# Mutating a minibinder against a Shewanella DUF2787 protein

The target is a DUF2787 domain-containing protein from Shewanella, or possibly one domain of it: MKIHRETILPLPEPFYELLERQLGALNHPDLNSVTFNYRDPDYSYESGGYHPVEINLYRQDDCWYLNYFTDFAYCGGPFPELEKEMEVLFQEKQVYNSFFGRCYLEHADSQVRLLLENFCNYVEMEVYQVQVSAD

The starting design is a 74-residue minibinder: MKKKRKEYTREELLKIVEDSIKDFYKYFSDHSDSFEDIKITILRFVKFVLKQLDTDAPSITEEEILDLIEELGQ

Co-folded model of the target and the binder:
């Protein structure tokens, strides 16, 4: 199935192609919502590593749409916890990052492109274990 | 070899820094009262972006970042 291409901010085509391959591998014709969780099993606050990523897509009228892309990081302190570091809300046309909060998607175009390009590179480097939740 | 980190050339890092500064200026064009506050805040934002990269220590110094911030803020 094809993912609808965003018109406000052109995203890297490898990002769409990667997700289209992942959707096709599920072999489930009745799915309407899919969440991919990408995790580096070696990522920890102490040793670092590749940050976890969650991507959600939904299906409408036989087309898939990006809903969100969320990058997580451990936040400091004596008991570090994973928190959202950056999030792209494609349908709301908004970006969150932990530095300045929310902004419009068109005002964060370089940040979003870099985030997605790096994610694609990390998937190609096979740094993640992937889990899928679907309905 | 286990995992290979992405390596950035100096030119790639400078482009990332330049683009980050431009994004910041778009976001804060209407919100800052002083140049010195903006300059320090942009520097911190650039460091935030560079920290998100999975790479060894960047080859770009704080002085170089500050020079770019001033150049692009004109």
């Amino acid at each position: 199935m094809k993912i609808h291409r965003e018109t406000i901010l052109p995203l890297p085509e490898p990002f769409y192609e990667l997700l289209e391959r992942q959707l096709g591998a599920l072999n489930h014709p009745d799915l309407n919502s899919v969440t991919f969780n990408y995790r580096d099993p070696d990522y920890s606050y102490e040793s670092g590593g590749y940050h976890p990523v969650e991507i959600n897509l939904y299906r409408q009228d036989d087309c898939w749409y990006l809903n969100y892309f969320t990058d997580f990081a451990y936040c400091g302190g004596p008991f570090p916890e994973l928190e959202k570091e950056m999030e792209v809300l494609f349908q709301e046309k908004q970006v969150y990052n932990s530095f300045f909060g929310r902004c419009y998607l068109e005002h964060a175009d370089s940040q979003v492109r870099l985030l997605l390009e790096n994610f694609c590179n990390y998937v190609e480097m096979e740094v993640y274990q992937v889990q899928v939740s679907a309905d | 070899m286990k995992k290979k980190r992405k390596e950035y050339t100096r030119e790639e890092l400078l482009k990332i820094v330049e683009d980050s500064i431009k994004d910041f200026y778009k976001y804060f064009s209407d919100h800052s009262d002083s140049f010195e506050d903006i300059k320090i805040t942009i520097l911190r934002f650039v460091k935030f972006v560079l920290k998100q990269l999975d790479t060894d220590a960047p080859s770009i110094t704080e002085e170089e970042i500050l020079d770019l911030i001033e150049e692009l803020g004109q």

The binder meets the target mainly through two helices. Helix 1 lies against the target's A108, S110, Q111 and L114, while helix 2 covers the target's F99 and F100 and reaches its E85.

Every structure and binding outcome here is a computed prediction, with nothing measured in an assay. Each mutant is made from and compared with the template, meaning the best design so far.

## V49L

Q: Is V49L predicted to weaken binding?

A: Yes, it is. The binder's V49, in helix 2, only grazes target L114, and with leucine the complex cannot be modelled reliably. The larger side chain may not fit, though the contacts don't establish that.

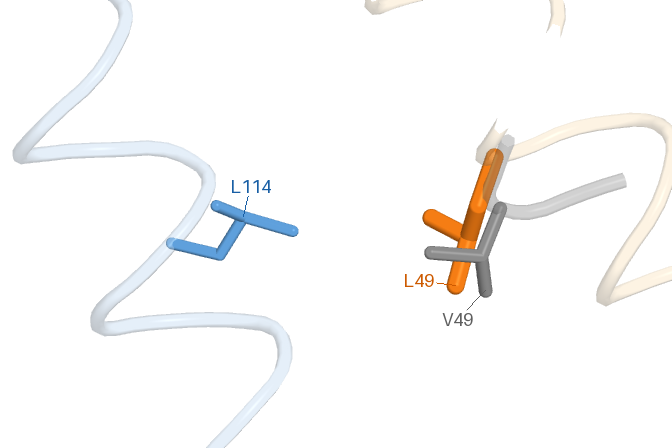
V49L beside target L114, with the old side chain gray, the new one orange and the target blue. Here and below, any dashes link polar atoms that lie close in one sampled model; the discussion ignores those that don't recur across predictions.

## D23F

Q: Tighter or looser predicted binding after D23F?

A: Much tighter. In helix 1, the aspartate hydrogen-bonds to the backbone of target S110 and Q111, but sits near another negative charge, target D109. Phenylalanine instead nestles among target F100, C103, H107, A108 and Q111. Filling this largely nonpolar patch and removing the repulsion probably both help.

Other contacts shift too. Binder S20 gains a hydrogen bond to target Q111 and binder F24 meets target F99, while binder K26 loses its salt bridge to target D109. D23F joins the template.

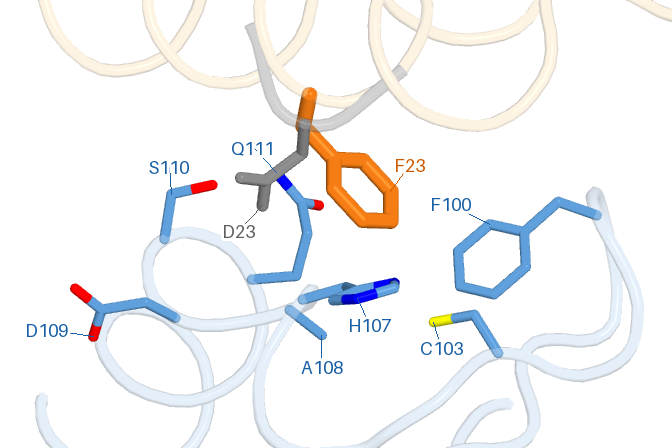
D23F with target F100, C103, H107, A108, D109, S110 and Q111.

## S20L

Q: How does S20L affect modelled binding?

A: Unfavourably: predicted binding suffers. This helix 1 serine hydrogen-bonds to target Q111, whereas leucine simply rests against it. A bulky, greasy group may crowd the polar glutamine, and a new contact between binder Y8 and target L114 doesn't compensate.

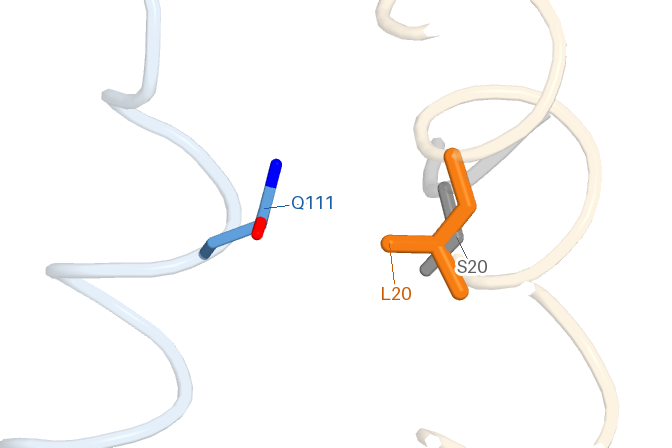
S20L beside target Q111.

## M1Q

Q: Does M1Q weaken predicted binding?

A: No, it looks unaffected. Neither methionine nor glutamine at the binder's N-terminus keeps any lasting contact with the target.

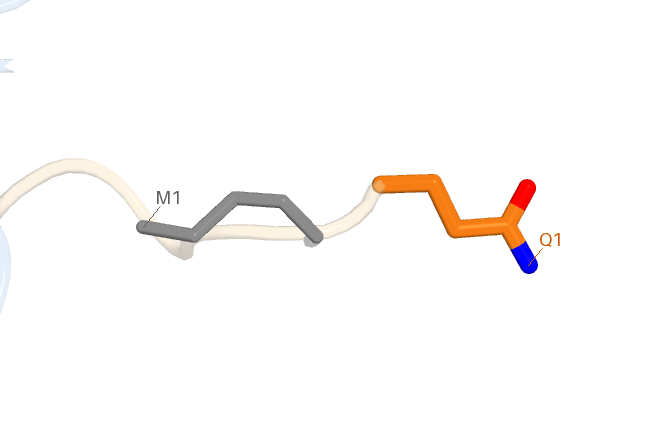
M1Q, with the old binder laid onto the new pose and no target residue close enough to draw.

## F23A

Q: Is binding expected to be tighter or looser after F23A?

A: Far looser. Alanine only brushes target Q111, giving up the ring's contacts with target F100, C103, H107 and A108. Binder D19, S20 and F24 lose contacts too, which suggests that the ring anchors this stretch of helix 1.

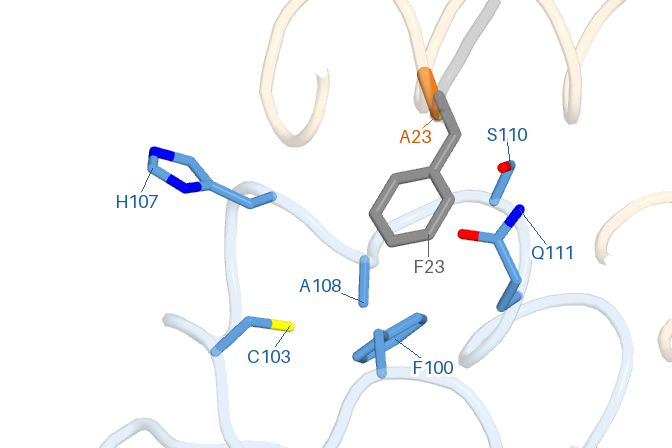
F23A with target F100, C103, H107, A108, S110 and Q111.

## K3R

Q: What is the computed effect of K3R?

A: Neutral: predicted binding is about the same. In the binder's opening loop, lysine skims target D42 and S47. Arginine forms salt bridges with target D40 and D42 and touches target Y50 and V127. These additions bring no clear benefit, perhaps because pinning down a loop costs what they supply.

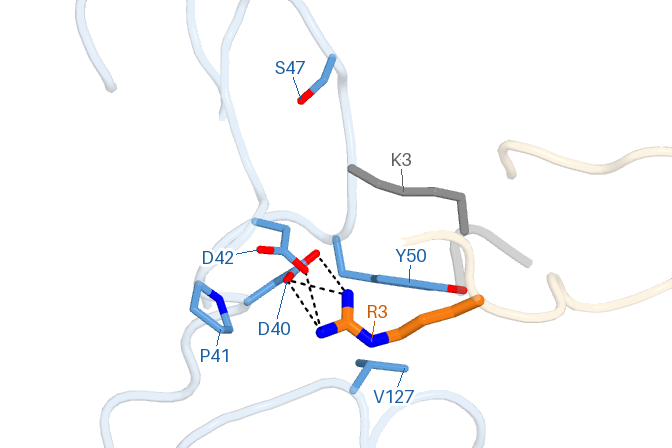
K3R with target D40, P41, D42, S47, Y50 and V127.

## I16M

Q: Does I16M weaken modelled binding?

A: Yes, greatly. Binder I16, in helix 1, presses against target L114, and the methionine mutant has no dependable placement on the target. A stiff, branched side chain may fit that leucine better than a long, flexible one.

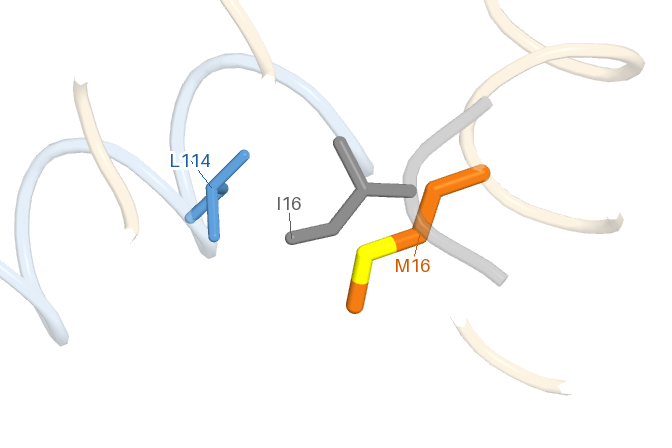
I16M beside target L114.

## F45V

Q: Tighter or looser computed binding after F45V?

A: Much looser. From helix 2, binder F45 lies against target F99, F100 and Q111. With valine, no convincing complex emerges. Valine is hydrophobic, but presumably too short to reach across the target's rings.

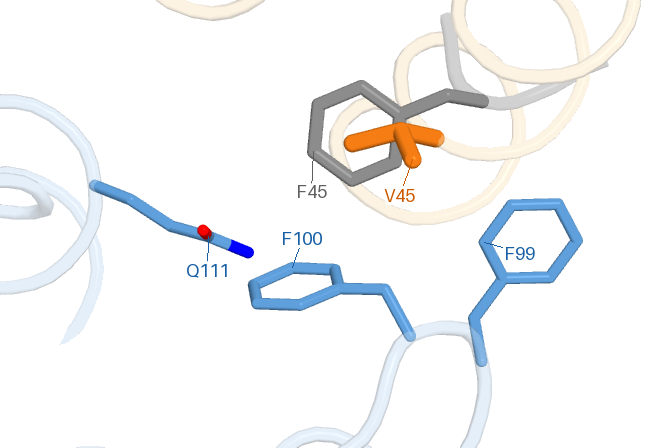
F45V with target F99, F100 and Q111.

## F45R

Q: What does F45R do to predicted binding?

A: It weakens it severely. Arginine has the length valine lacks, yet the binding geometry is again uncertain. It would put a positive charge where the binder's ring meets target F99 and F100, and burying a charge is likely to be costly.

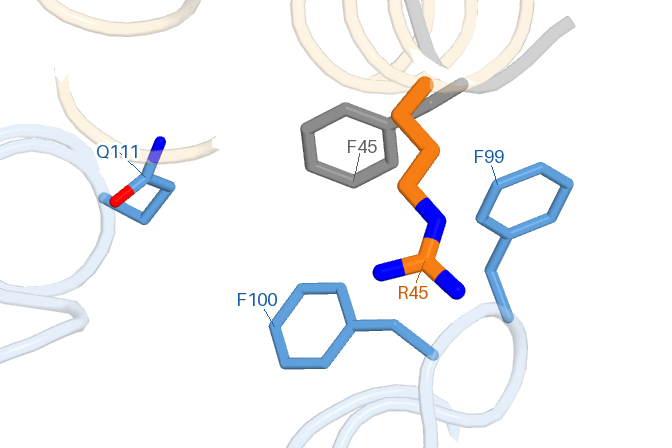
F45R with target F99, F100 and Q111.

## F45E

Q: Is F45E expected to weaken binding?

A: Yes, by a lot. A negative charge also leaves the binder without a reliable docked position. Glutamate favours water and probably cannot replace a flat, nonpolar face against target F99 and F100.

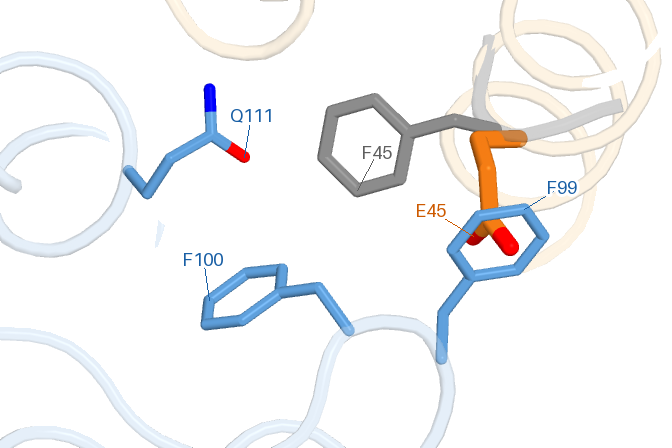
F45E laid onto the earlier design's pose, with target F99, F100 and Q111.

## F48Q

Q: Tighter or looser modelled binding after F48Q?

A: Neither, really. Binder F48, a turn further along helix 2, leans on target N97 and F99. Glutamine still touches F99, reaches target E85 and hydrogen-bonds to target N97 and S98.

Elsewhere, helix 1 gains contacts with target F100 and R102, while the losses include binder Y8's hydrogen bond to target N118. The exchanges appear to balance, and the template keeps F48.

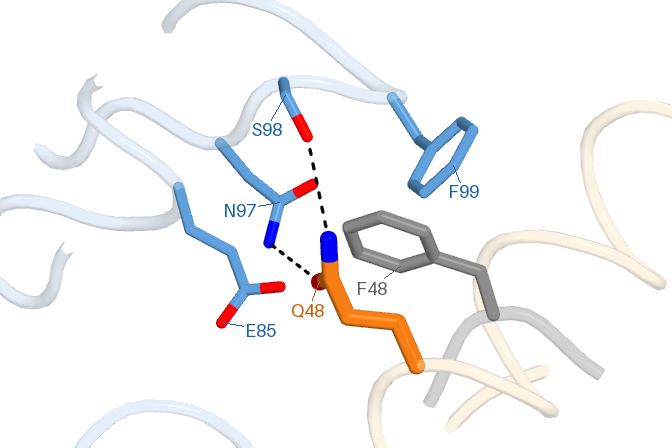
F48Q with target E85, N97, S98 and F99.

## F48K

Q: How would you characterise the predicted effect of F48K?

A: Neutral: modelled binding hardly moves. Lysine trades the ring's packing for a hydrogen bond to target S98. Target Y50 meanwhile loses a hydrogen bond with binder K4 and gains one with binder D54. Position 48 probably lies at the rim of the interface, where polar groups can stay hydrated.

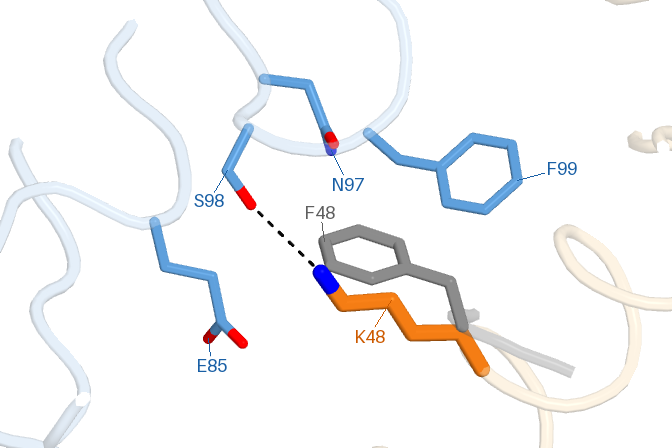
F48K with target E85, N97, S98 and F99.

## D54F

Q: Does D54F weaken predicted binding?

A: No, it strengthens it. In the binder's loop after helix 2, aspartate scarcely reaches target G49. Phenylalanine settles onto the target loop formed by G48, G49 and Y50. Glycines leave their backbone accessible, so together with the tyrosine they plausibly make a good shelf for a ring. The template now carries D23F+D54F.

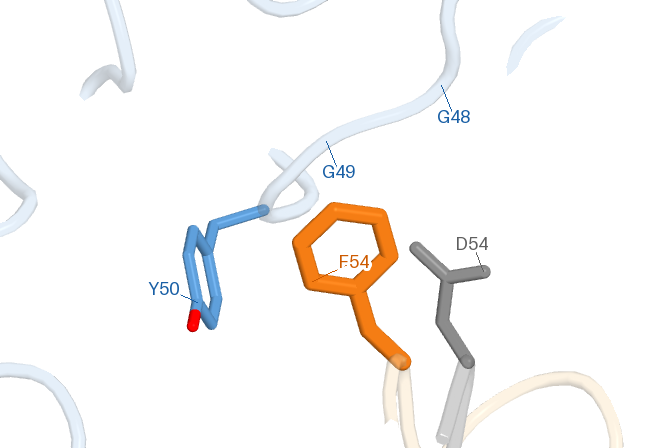
D54F with target G48, G49 and Y50.

## D19N

Q: Is computed binding tighter or looser after D19N?

A: Neither. At this helix 1 position, aspartate and the similarly shaped asparagine both sit against target S110, so the negative charge seems dispensable.

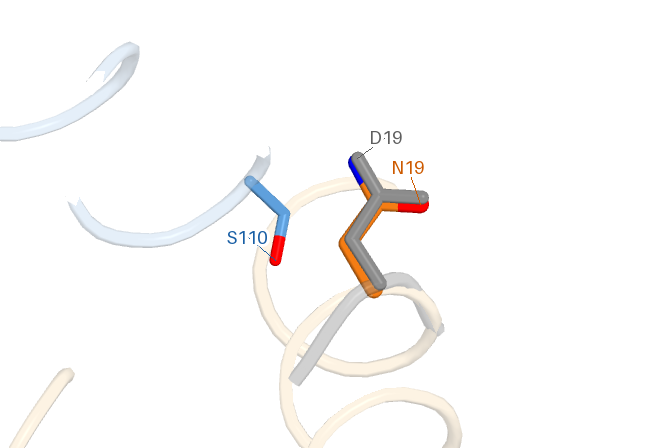
D19N beside target S110.

## S20A

Q: What is the modelled effect of S20A?

A: Neutral: predicted binding is essentially unaltered. Alanine gives up the hydrogen bond to target Q111, and binder F45 also loses touch with that residue. Since the bond can go at little cost, leucine's setback here more likely comes from its bulk. The template keeps serine.

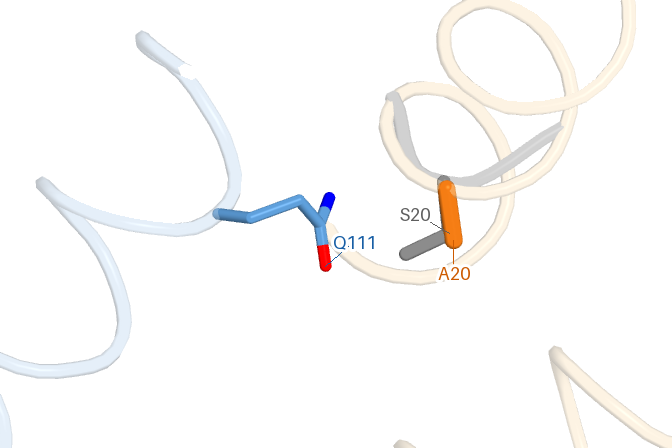
S20A beside target Q111.

## Q52Y

Q: Is Q52Y predicted to weaken binding?

A: Yes. Near the end of helix 2, glutamine rests on target E85, while tyrosine instead meets target M86, L115 and N118. The contacts alone don't explain the decline, though the rigid ring may be awkward to accommodate.

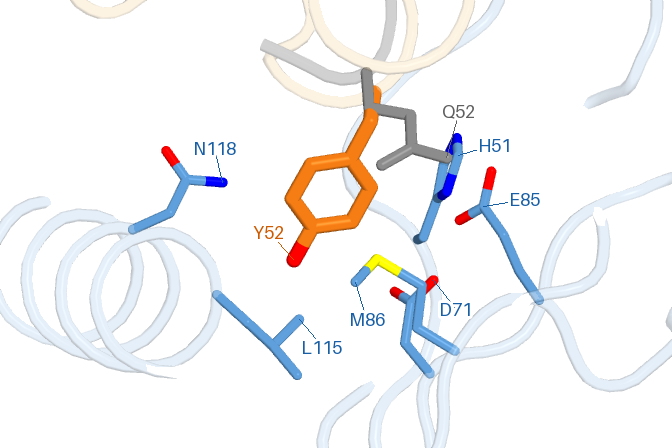
Q52Y with target H51, D71, E85, M86, L115 and N118.

## E71K

Q: Tighter or looser predicted binding after E71K?

A: Neither, really. The mutation reverses a charge on the binder's helix 3, where neither side chain consistently engages the target.

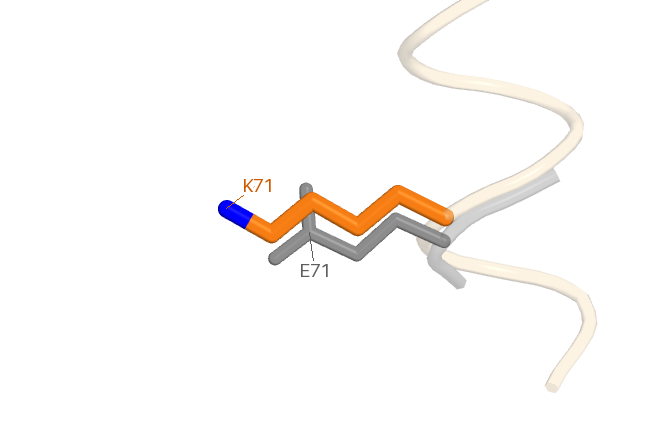
E71K, with no target residue near enough to draw.

## F45M

Q: How does F45M affect computed binding?

A: Very unfavourably. Methionine is large and nonpolar, yet it too yields no trustworthy complex. With valine, arginine and glutamate faring similarly, the likely lesson is that target F99 and F100 need the shape of an aromatic ring opposite them.

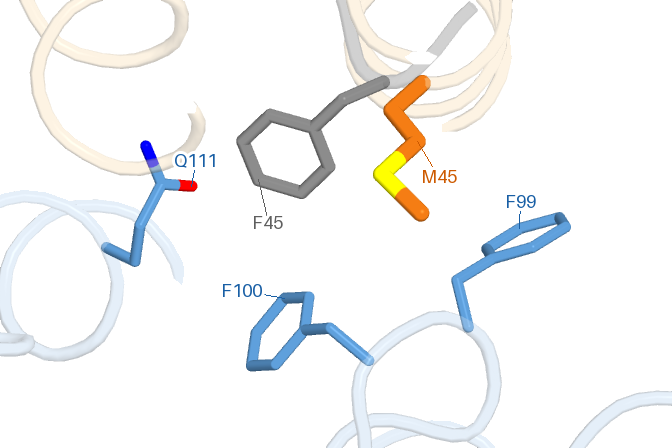
F45M with target F99, F100 and Q111.

## P58V

Q: Does P58V weaken modelled binding?

A: No, it looks much the same. This position lies in the binder's loop between helices 2 and 3, and neither proline nor valine makes persistent contact with the target.

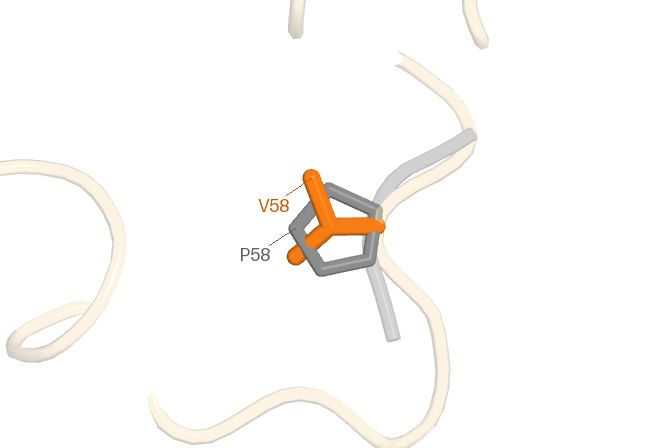
P58V, with no target residue near enough to draw.

## The final design: D23F+D54F

The best design overall is D23F+D54F, which has a confidently modelled interface and is predicted to bind far better than the start: MKKKRKEYTREELLKIVEDSIKFFYKYFSDHSDSFEDIKITILRFVKFVLKQLFTDAPSITEEEILDLIEELGQ

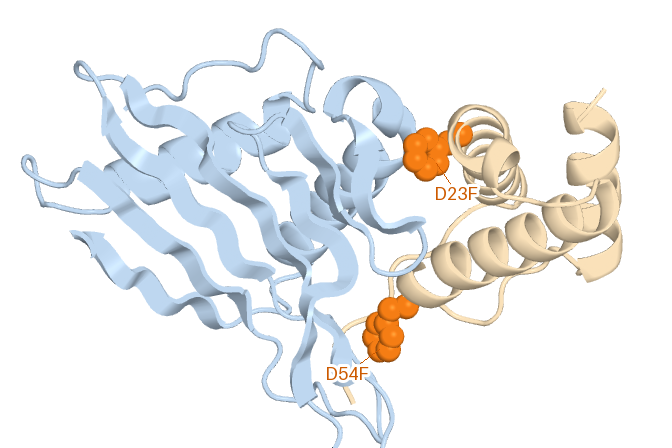
The whole final complex, with the target pale blue, the binder pale orange and the D23F and D54F side chains as orange spheres.

## What this target wants from a binder

The predictions favour aromatic rings at binder positions 23, 45 and 54. F23 fills the patch around target F100, C103, H107 and A108, where aspartate and alanine do far worse. F45 meets target F99 and F100 and tolerates none of the replacements tried. F54 adds a smaller gain against the target's G48, G49 and Y50.

Near target L114, the predictions favour keeping the binder's branched I16 and V49, since even conservative swaps fare worse. They also prefer a small residue at binder position 20, and glutamine over tyrosine at 52.

Binder position 48 accepts aromatic, polar or positively charged side chains, and the mutations tried at 1, 3, 19, 58 and 71 make little predicted difference. The changes to avoid, on this computed evidence, are removing the central rings and adding bulk at binder positions 20, 49 or 52.